The target is a helix-turn-helix transcriptional regulator from Clostridium cochlearium.

Target sequence: MLSQEKMKFLRILHGISQKELAKEIGCTRNHISMVENRNNVCTEDFYNKYIKAIYKISSAKNEVIEDKVAEVQTELKNIKNK

Starting antibody Fv, with VH and VL each numbered sequentially: VH: EVQLVESGGGLIQPGGSLRLSCAASGLLLSYTMMSWVRQAPGKGLEWVSVIVGGRPPHYADSVKGRFTISRDNSKNTLYLQMNSLRAEDTAVYYCARYGLSDSSWGQGTLVTVSS VL: DIQMTQSPSSLSASVGDRVTITCQASQDMGSFFNWYQQKPGKAPKLLIYDTNNLRTGVPSRFSGSGSGTDFTFTISSLQPEDIATYYCQQLTPKQVTFGQGTRLEIK

Predicted structure:
Amino acid sequence: MLSQEKMKFLRILHGISQKELAKEIGCTRNHISMVENRNNVCTEDFYNKYIKAIYKISSAKNEVIEDKVAEVQTELKNIKNK
Amino acid sequence: EVQLVESGGGLIQPGGSLRLSCAASGLLLSYTMMSWVRQAPGKGLEWVSVIVGGRPPHYADSVKGRFTISRDNSKNTLYLQMNSLRAEDTAVYYCARYGLSDSSWGQGTLVTVSS
Amino acid sequence: DIQMTQSPSSLSASVGDRVTITCQASQDMGSFFNWYQQKPGKAPKLLIYDTNNLRTGVPSRFSGSGSGTDFTFTISSLQPEDIATYYCQQLTPKQVTFGQGTRLEIK
């Protein structure tokens, strides 16, 4: 669905490195690079893994921030209530 | 819930400097694509600067050499250092963070450059 | 830099009318092409992303189409709450370029 150039831009928009993405998909960083630069074909199966991995990594990063914010808010509440 | 809050605007004389801040909550800013966008009174939207990942930032020609975008990941905050300010820099300055299917914007901070 | 030419600059229409706004990019950069709505005193809001996709919560009367350098934004049946300024945007890794805007009013 997205072109290989737009796939690359999608990864960049979400702040995800090729290394992170490769680890999630179970491939090499070089394979990500070759697909993104049109030096290798993008199969439909790889495309679906690529897109799914982008949103999984992005969602996980947002959960970490929410946990830290909740932790800090709890600590501040405890200080105020002493 | 995602919030971006700009601050640091105000009245400044030509030639002066200001630093704008954009603090985020509910959203990780590190390495994501972010920009400063300004809007002069009664005018359209004009991009100022963009930063994404660990890549070098880019600037509109009108601000190149005078403005510097930066990001402090430990504070989850985006900055715009504005030097050598001119009257034509007068605008509301927005920070924005871009994803594919959504974007997040602050409410803007007014910068007025006047004698 | 990419240039964006948006037409018309202003538009007046009646409730229920079909409204069309066009935008032309100076070159095709393999970028995402988006449409924004901005009401007075408010930050811009994303309506349509990557040419023709509605952002979650955007009414179905809004639509987008286009390819390459030529893009169109449509409101199928204008409502009173659609009074706003509309902007096209081209998003690339190096710049975020907006059209000049279209101010939409109700007759």
């Amino acid at each position: 669905m997205l072109s290989q150039e737009k796939m690359k831009f999608l990864r960049i928009l979400h702040g995800i490195s090729q290394k992170e993405l490769a680890k999630e998909i179970g491939c090499t960083r070089n394979h990500i690079s070759m697909v993104e630069n049109r030096n290798n074909v993008c199969t439909e199966d790889f495309y679906n893994k690529y897109i799914k991995a982008i949103y999984k990594i992005s969602s996980a990063k947002n959960e970490v921030i929410e946990d830290k914010v909740a932790e800090v808010q709890t600590e501040l509440k405890n200080i105020k209530n002493k | 819930e995602v919030q971006l809050v700009e601050s640091g605007g105000g009245l400044i004389q030509p030639g002066g400097s200001l630093r704008l801040s954009c603090a985020a909550s509910g959203l990780l800013l590190s390495y994501t694509m972010m920009s400063w966008v300004r809007q002069a009174p009664g005018k359209g939207l004009e991009w100022v600067s963009v930063i994404v990942g660990g890549r070098p930032p880019h600037y509109a020609d009108s601000v190149k050499g005078r403005f510097t975008i930066s990001r402090d990941n430990s504070k989850n905050t985006l900055y715009l250092q504005m030097n050598s300010l001119r009257a034509e820099d007068t605008a509301v300055y927005y920070c924005a963070r871009y994803g594919l299917s959504d974007s997040s914007w602050g409410q803007g901070t007014l910068v007025t450059v006047s004698s | 830099d990419i240039q964006m030419t948006q037409s018309p600059s202003s538009l007046s229409a009646s409730v229920g009318d079909r409204v069309t706004i066009t935008c032309q990019a100076s070159q095709d950069m393999g970028s995402f092409f988006n449409w924004y709505q901005q009401k007075p005193g408010k930050a811009p809001k994303l309506l349509i992303y990557d040419t023709n996709n509605l952002r979650t919560g955007v009414p179905s009367r809004f639509s987008g189409s286009g390819s390459g350098t030529d893009f169109t934004f449509t409101i199928s049946s204008l409502q009173p709450e659609d009074i706003a300024t509309y902007y096209c945007q081209q998003l690339t890794p190096k710049q975020v370029t907006f059209g000049q805007g279209t101010r939409l009013e109700i007759k």

All structures and effects on binding described here come from comparing computed models, and none has been measured.

Q: VL Asp50, in CDR-L2, forms a salt bridge with the target's Lys6. What happens on mutating aspartate 50 to arginine?

A: The mutation is predicted to diminish binding, so the starting sequence remains the working design. The variant has no reliable modelled pose, and its contacts cannot be read. A likely cause is the charge reversal, which removes the salt bridge and would put a positive side chain beside a lysine.

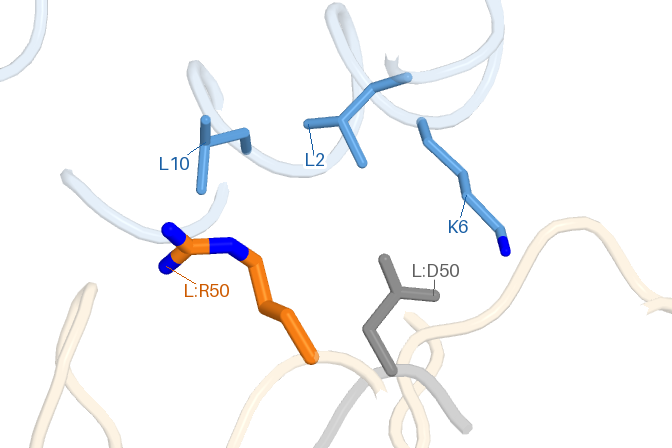
VL aspartate 50 to arginine near the target's Leu2, Lys6 and Leu10, with the old side chain in gray, the new one in orange and target residues in blue. These views use one predicted model apiece and draw its polar contacts as dashes; the description keeps to bonds found in a majority of the models.

Q: VL Thr92, in CDR-L3, only grazes the target's Phe9. What does changing threonine 92 to serine do?

A: Predicted binding is essentially unchanged, and the mutation is not kept. Serine grazes Phe9 just as threonine does. Elsewhere, VL Asp50 gains packing against Lys6 and VL Pro93 against the target's Ile12, to no net benefit. Threonine's extra methyl group seems to matter little here.

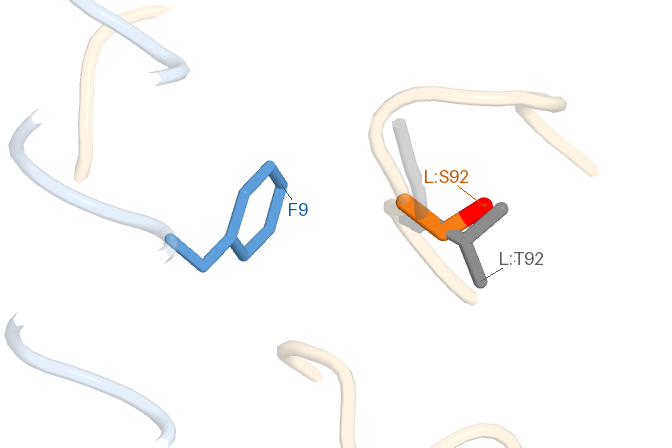
VL threonine 92 to serine beside the target's Phe9, with the old binder laid onto the new pose.

Q: VH Leu100, in CDR-H3, rests against the target's Leu10. How does leucine 100 to tyrosine fare?

A: This variant is predicted to boost binding and becomes the working design. Tyrosine still packs against Leu10, and the antibody shifts its position on the target. A broad aromatic ring may cover this hydrophobic spot better than leucine does, though the shift makes it hard to assign the gain to one contact.

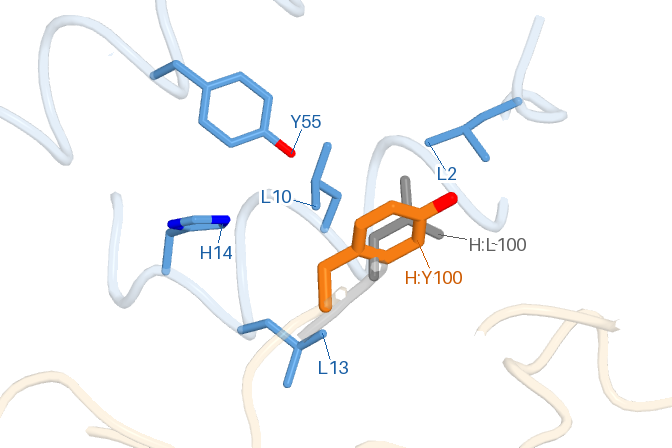
VH leucine 100 to tyrosine with the target's Leu2, Leu10, Leu13, His14 and Tyr55.

Q: VH Leu28, in CDR-H1, lies against the target's Ile65. What comes of mutating leucine 28 to phenylalanine?

A: The models show no appreciable change in binding, and the working design keeps its leucine. Phenylalanine packs against the same isoleucine. One greasy side chain apparently serves as well as the other, so aromatic bulk is not rewarded everywhere.

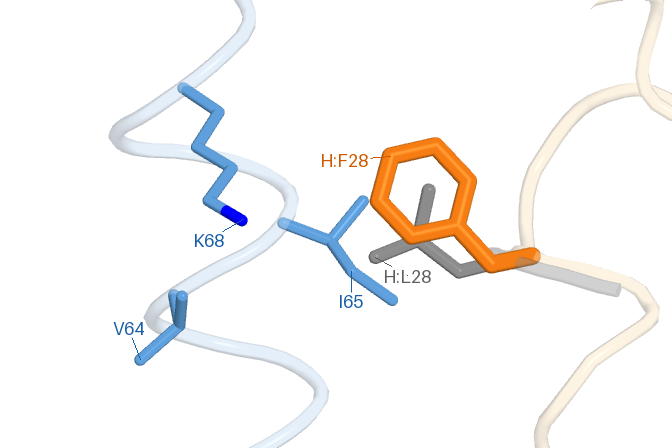
VH leucine 28 to phenylalanine near the target's Val64, Ile65 and Lys68.

Q: VH Arg55, in CDR-H2, packs against the target's Ile12, VH Tyr100 against Leu10, and VL Asp50 pairs with Lys6. What if one variant combines VH arginine 55 to lysine, VH tyrosine 100 to tryptophan and VL aspartate 50 to threonine?

A: Together they are predicted to diminish binding sharply, and all three are dropped. The complex is too uncertain for its contacts to be described. Threonine cannot form the salt bridge, tryptophan may be too bulky, and lysine lacks arginine's flat guanidinium group. Any of these could contribute, and this variant cannot separate them.

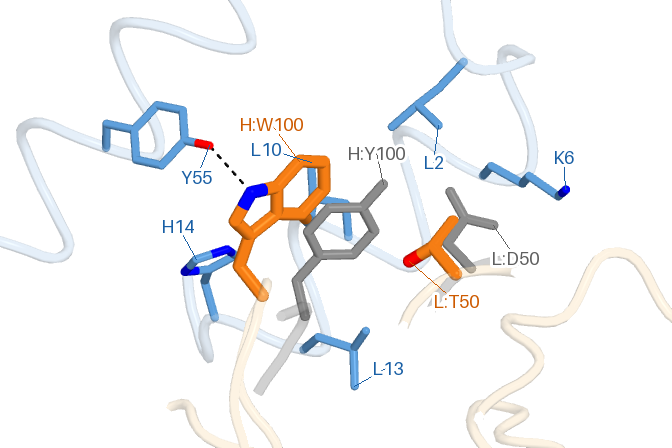
VH tyrosine 100 to tryptophan and VL aspartate 50 to threonine, with target residues including Lys6, Leu10 and Leu13.

Q: With VH Tyr100 lying on the target's Leu10, what is the effect of tyrosine 100 to arginine alone?

A: Arginine is predicted to diminish binding, so tyrosine stays. The new side chain still packs against Leu10, which shows that reaching the same residue is not enough. A flexible, charged side chain probably suits this hydrophobic surface less well than an aromatic ring.

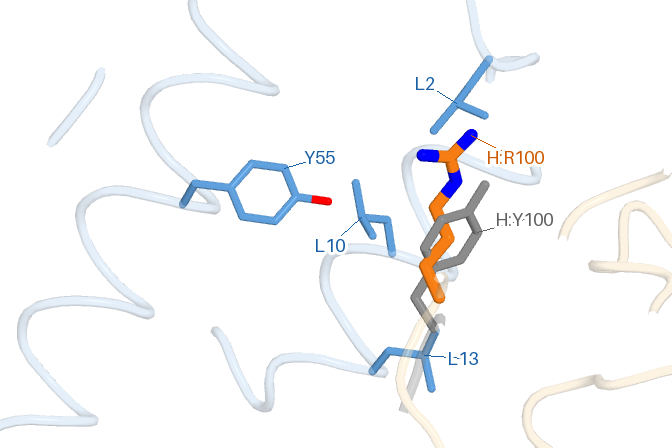
VH tyrosine 100 to arginine with the target's Leu2, Leu10, Leu13 and Tyr55.

Q: VH Met33, in CDR-H1, contacts the target's Phe9 and Leu13. What follows from changing methionine 33 to tyrosine?

A: A boost in binding is predicted, and Tyr33 joins Tyr100 in the working design. The partners are still Phe9 and Leu13, which lie one helical turn apart and form a continuous nonpolar patch. A rigid ring plausibly fits that patch more snugly than a flexible methionine.

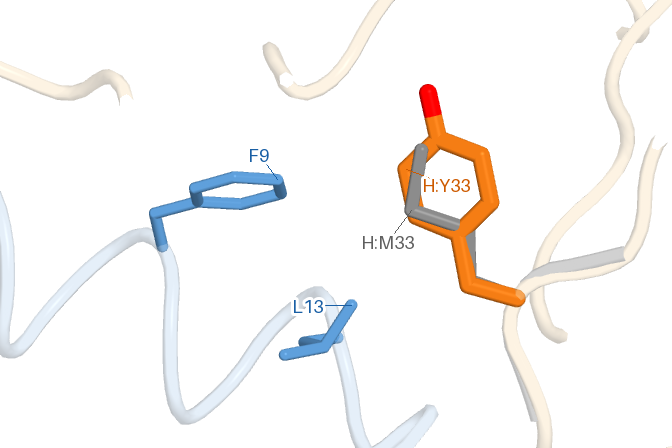
VH methionine 33 to tyrosine beside the target's Phe9 and Leu13, with the old binder laid onto the new pose.

Q: VL Phe33, in CDR-L1, makes no consistent contact with the target. What does phenylalanine 33 to leucine do?

A: It is predicted to diminish binding and is set aside. Leucine makes no consistent contact either, but the pose moves. Phenylalanine may support the loop from within, helping to place its neighbour VL Phe32, which packs against the target's Lys6, Phe9 and Leu13 in the starting design.

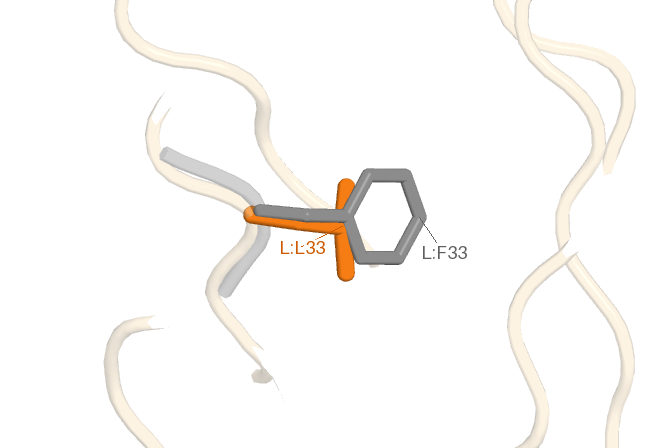
VL phenylalanine 33 to leucine, with the old binder laid onto the new pose and no target residue close enough to be drawn.

Q: VL Tyr49 is a framework residue with no lasting hold on the target. How does the design respond to tyrosine 49 to arginine?

A: This mutation is predicted to diminish binding greatly, and the working design stands. Arginine also has no lasting target contact, so direct contacts do not explain the loss. A positive charge next to VL Asp50 might compete with the target's Lys6, or the missing ring might unsettle nearby loops.

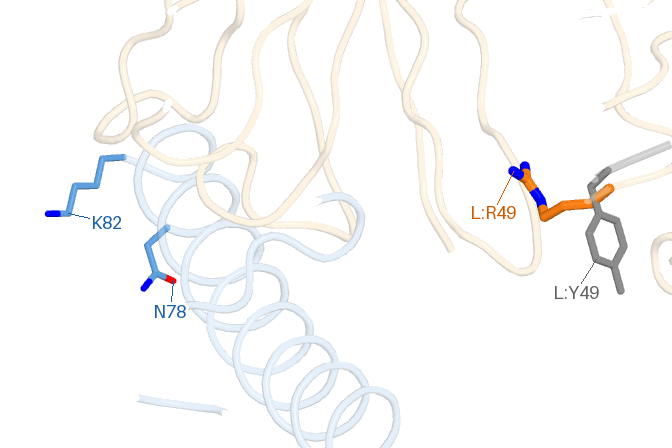
VL tyrosine 49 to arginine, with the target's Asn78 and Lys82.

Q: VH Leu28 now packs against the target's Val64, while VH Gly99 in CDR-H3 brushes Leu13 and VL Thr92 brushes Phe9. What results from combining VH leucine 28 to arginine, VH glycine 99 to alanine and VL threonine 92 to serine?

A: The combination is predicted to boost binding, and all three mutations enter the working design. Arg28 lightly touches the target's Lys61, Asn62 and Glu63, while Ala99 and Ser92 keep the faint contacts of their predecessors. VH Arg55 also comes close to the like-charged Arg11 of the target.

Arginine may suit the polar stretch around Glu63, and alanine may stiffen CDR-H3. Ser92 made no difference on its own earlier, which points toward the VH mutations, but neither is tested alone.

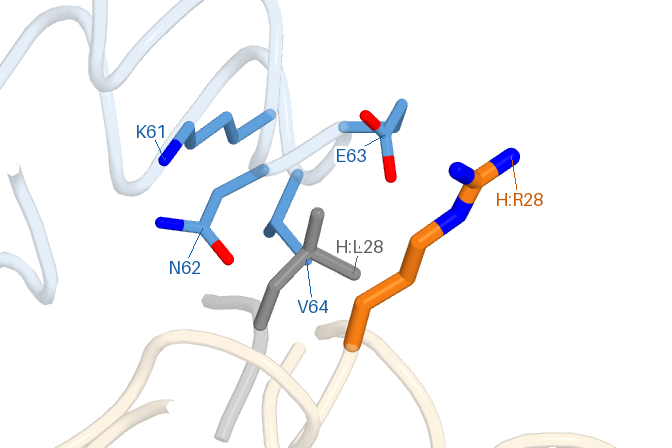
VH leucine 28 to arginine near the target's Lys61, Asn62, Glu63 and Val64.

Q: VL Gly30, in CDR-L1, skims the target's Glu5, Lys6 and Phe9. What happens with glycine 30 to serine?

A: Diminished binding is predicted, so glycine is retained. Serine still skims Glu5 and Phe9 but no longer reaches Lys6. Glycine's small size or backbone freedom may help this loop sit close to the target helix.

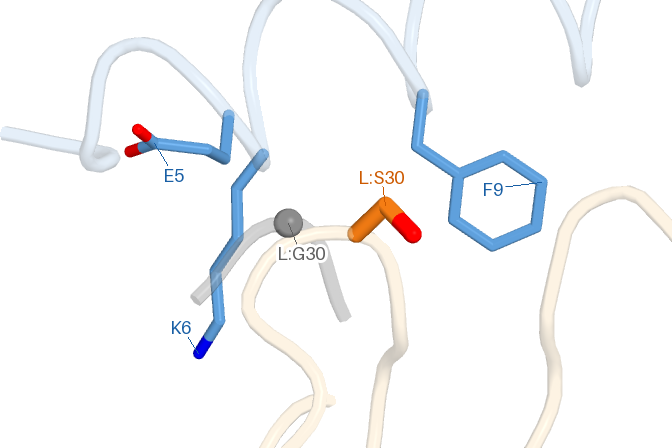
VL glycine 30 to serine beside the target's Glu5, Lys6 and Phe9.

Q: VH Thr32, in CDR-H1, lightly touches the target's Leu13 and Asn62. In CDR-L1, VL Met29 packs against Glu5 and VL Gly30 skims Glu5, Lys6 and Phe9. What is the joint effect of VH threonine 32 to asparagine, VL methionine 29 to lysine and VL glycine 30 to serine?

A: Predicted binding stays about level, and the variant is not adopted. Asn32 forms a hydrogen bond with Asn62, Lys29 packs against Glu5, and Ser30 again misses Lys6. VH Arg55 is no longer close to the target's Arg11. Since Ser30 alone is unfavorable, the other mutations may offset it, through the hydrogen bond or the lysine's positive charge near Glu5. Their shares cannot be told apart.

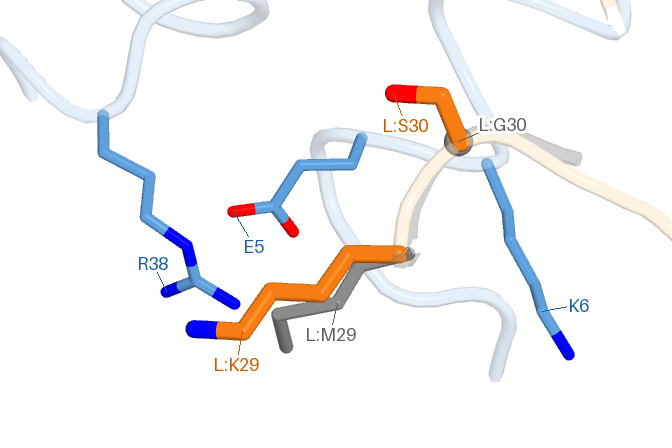
VL methionine 29 to lysine and VL glycine 30 to serine, with the target's Glu5, Lys6 and Arg38.

Q: VH Ser101, in CDR-H3, has no regular contact with the target. What does mutating serine 101 to proline bring?

A: Proline is predicted to diminish binding and is not carried forward. It just reaches the target's Tyr55, and VH Tyr100 gains a backbone hydrogen bond with that residue, but VL Met29 loses its packing against Glu5. Proline restricts the backbone and may reshape CDR-H3 at a cost the new contacts do not repay.

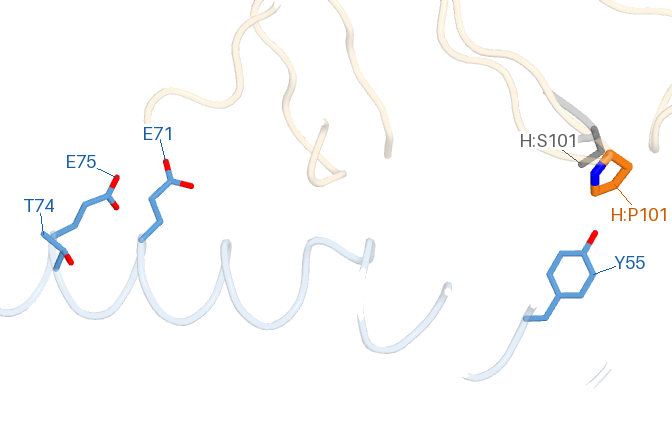
VH serine 101 to proline with the target's Tyr55, Glu71, Thr74 and Glu75.

Q: VH Pro57, in CDR-H2, does not consistently touch the target. How does proline 57 to threonine turn out?

A: The variant is predicted to diminish binding, leaving proline in place. Threonine makes no consistent contact itself, and VL Leu91 gains packing against the target's Leu13. However, VH Val52 and VH Arg55 both let go of Ile12, and Arg55 moves away from Arg11. Proline probably holds CDR-H2 in the shape that presents these side chains to Ile12.

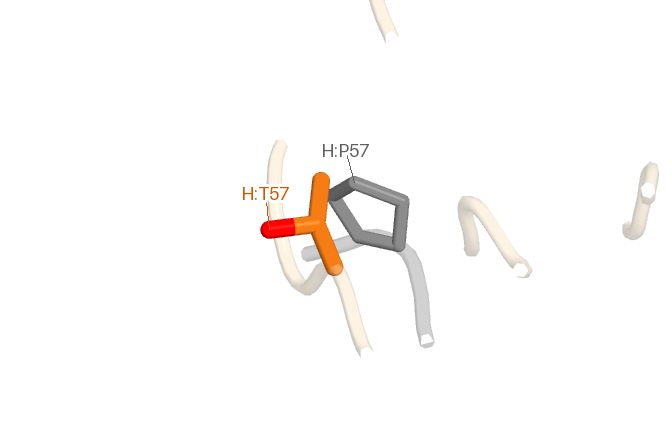
VH proline 57 to threonine, with no target residue close enough to be drawn.

Q: VL Lys94, in CDR-L3, forms no persistent target contact. What is the effect of lysine 94 to aspartate?

A: The charge reversal is predicted to diminish binding and is discarded. Aspartate forms no persistent contact either. VL Phe32 gains packing against the target's Leu10, VL Met29 loses Glu5, and VH Arg55 draws away from Arg11. The effect appears indirect, and these changes do not clearly explain it.

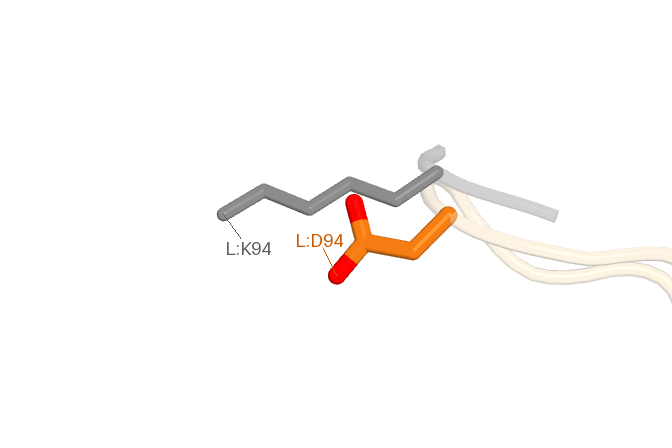
VL lysine 94 to aspartate, with no target residue close enough to be drawn.

Q: Which design comes out best overall?

A: It is the working design carrying VH leucine 28 to arginine, methionine 33 to tyrosine, glycine 99 to alanine and leucine 100 to tyrosine, plus VL threonine 92 to serine. Together these are predicted to boost binding greatly over the start, with moderate confidence in the modelled interface.

Final sequence: VH: EVQLVESGGGLIQPGGSLRLSCAASGLRLSYTYMSWVRQAPGKGLEWVSVIVGGRPPHYADSVKGRFTISRDNSKNTLYLQMNSLRAEDTAVYYCARYAYSDSSWGQGTLVTVSS VL: DIQMTQSPSSLSASVGDRVTITCQASQDMGSFFNWYQQKPGKAPKLLIYDTNNLRTGVPSRFSGSGSGTDFTFTISSLQPEDIATYYCQQLSPKQVTFGQGTRLEIK

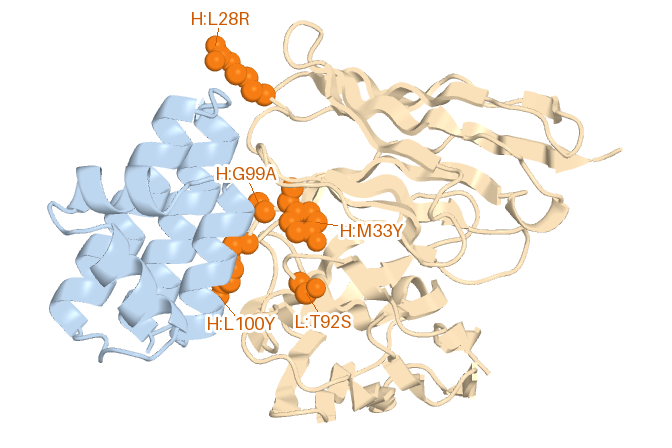
The whole final complex, with the target in pale blue, the binder in pale orange and side chains that differ from the start as orange spheres.

Q: What does this target want from a binder?

A: The predictions favor covering the hydrophobic helix face formed by the target's Phe9, Leu10, Ile12 and Leu13. Tyrosine is the preferred residue among those tried at VH 33, against Phe9 and Leu13, and at VH 100, against Leu10 and Leu2. VL Phe32, Leu91 and Pro93 add nonpolar packing around Phe9, while VH Val52 and Arg55 cover Ile12.

Around this core, the models favor keeping the acidic VL Asp50 opposite the target's Lys6. VL Met29 packs against Glu5, and VH Tyr31 lies against Lys61 and makes a backbone hydrogen bond with Gly15. VH 28 and VL 92 appear more tolerant of change.

The predictions argue against arginine at VH 100, VL 49 or VL 50, proline at VH 101, and serine on its own at VL 30. They also favor retaining VL Phe33, Tyr49 and Lys94 and VH Pro57: none has a consistent target contact, yet each replacement tried is predicted to diminish binding.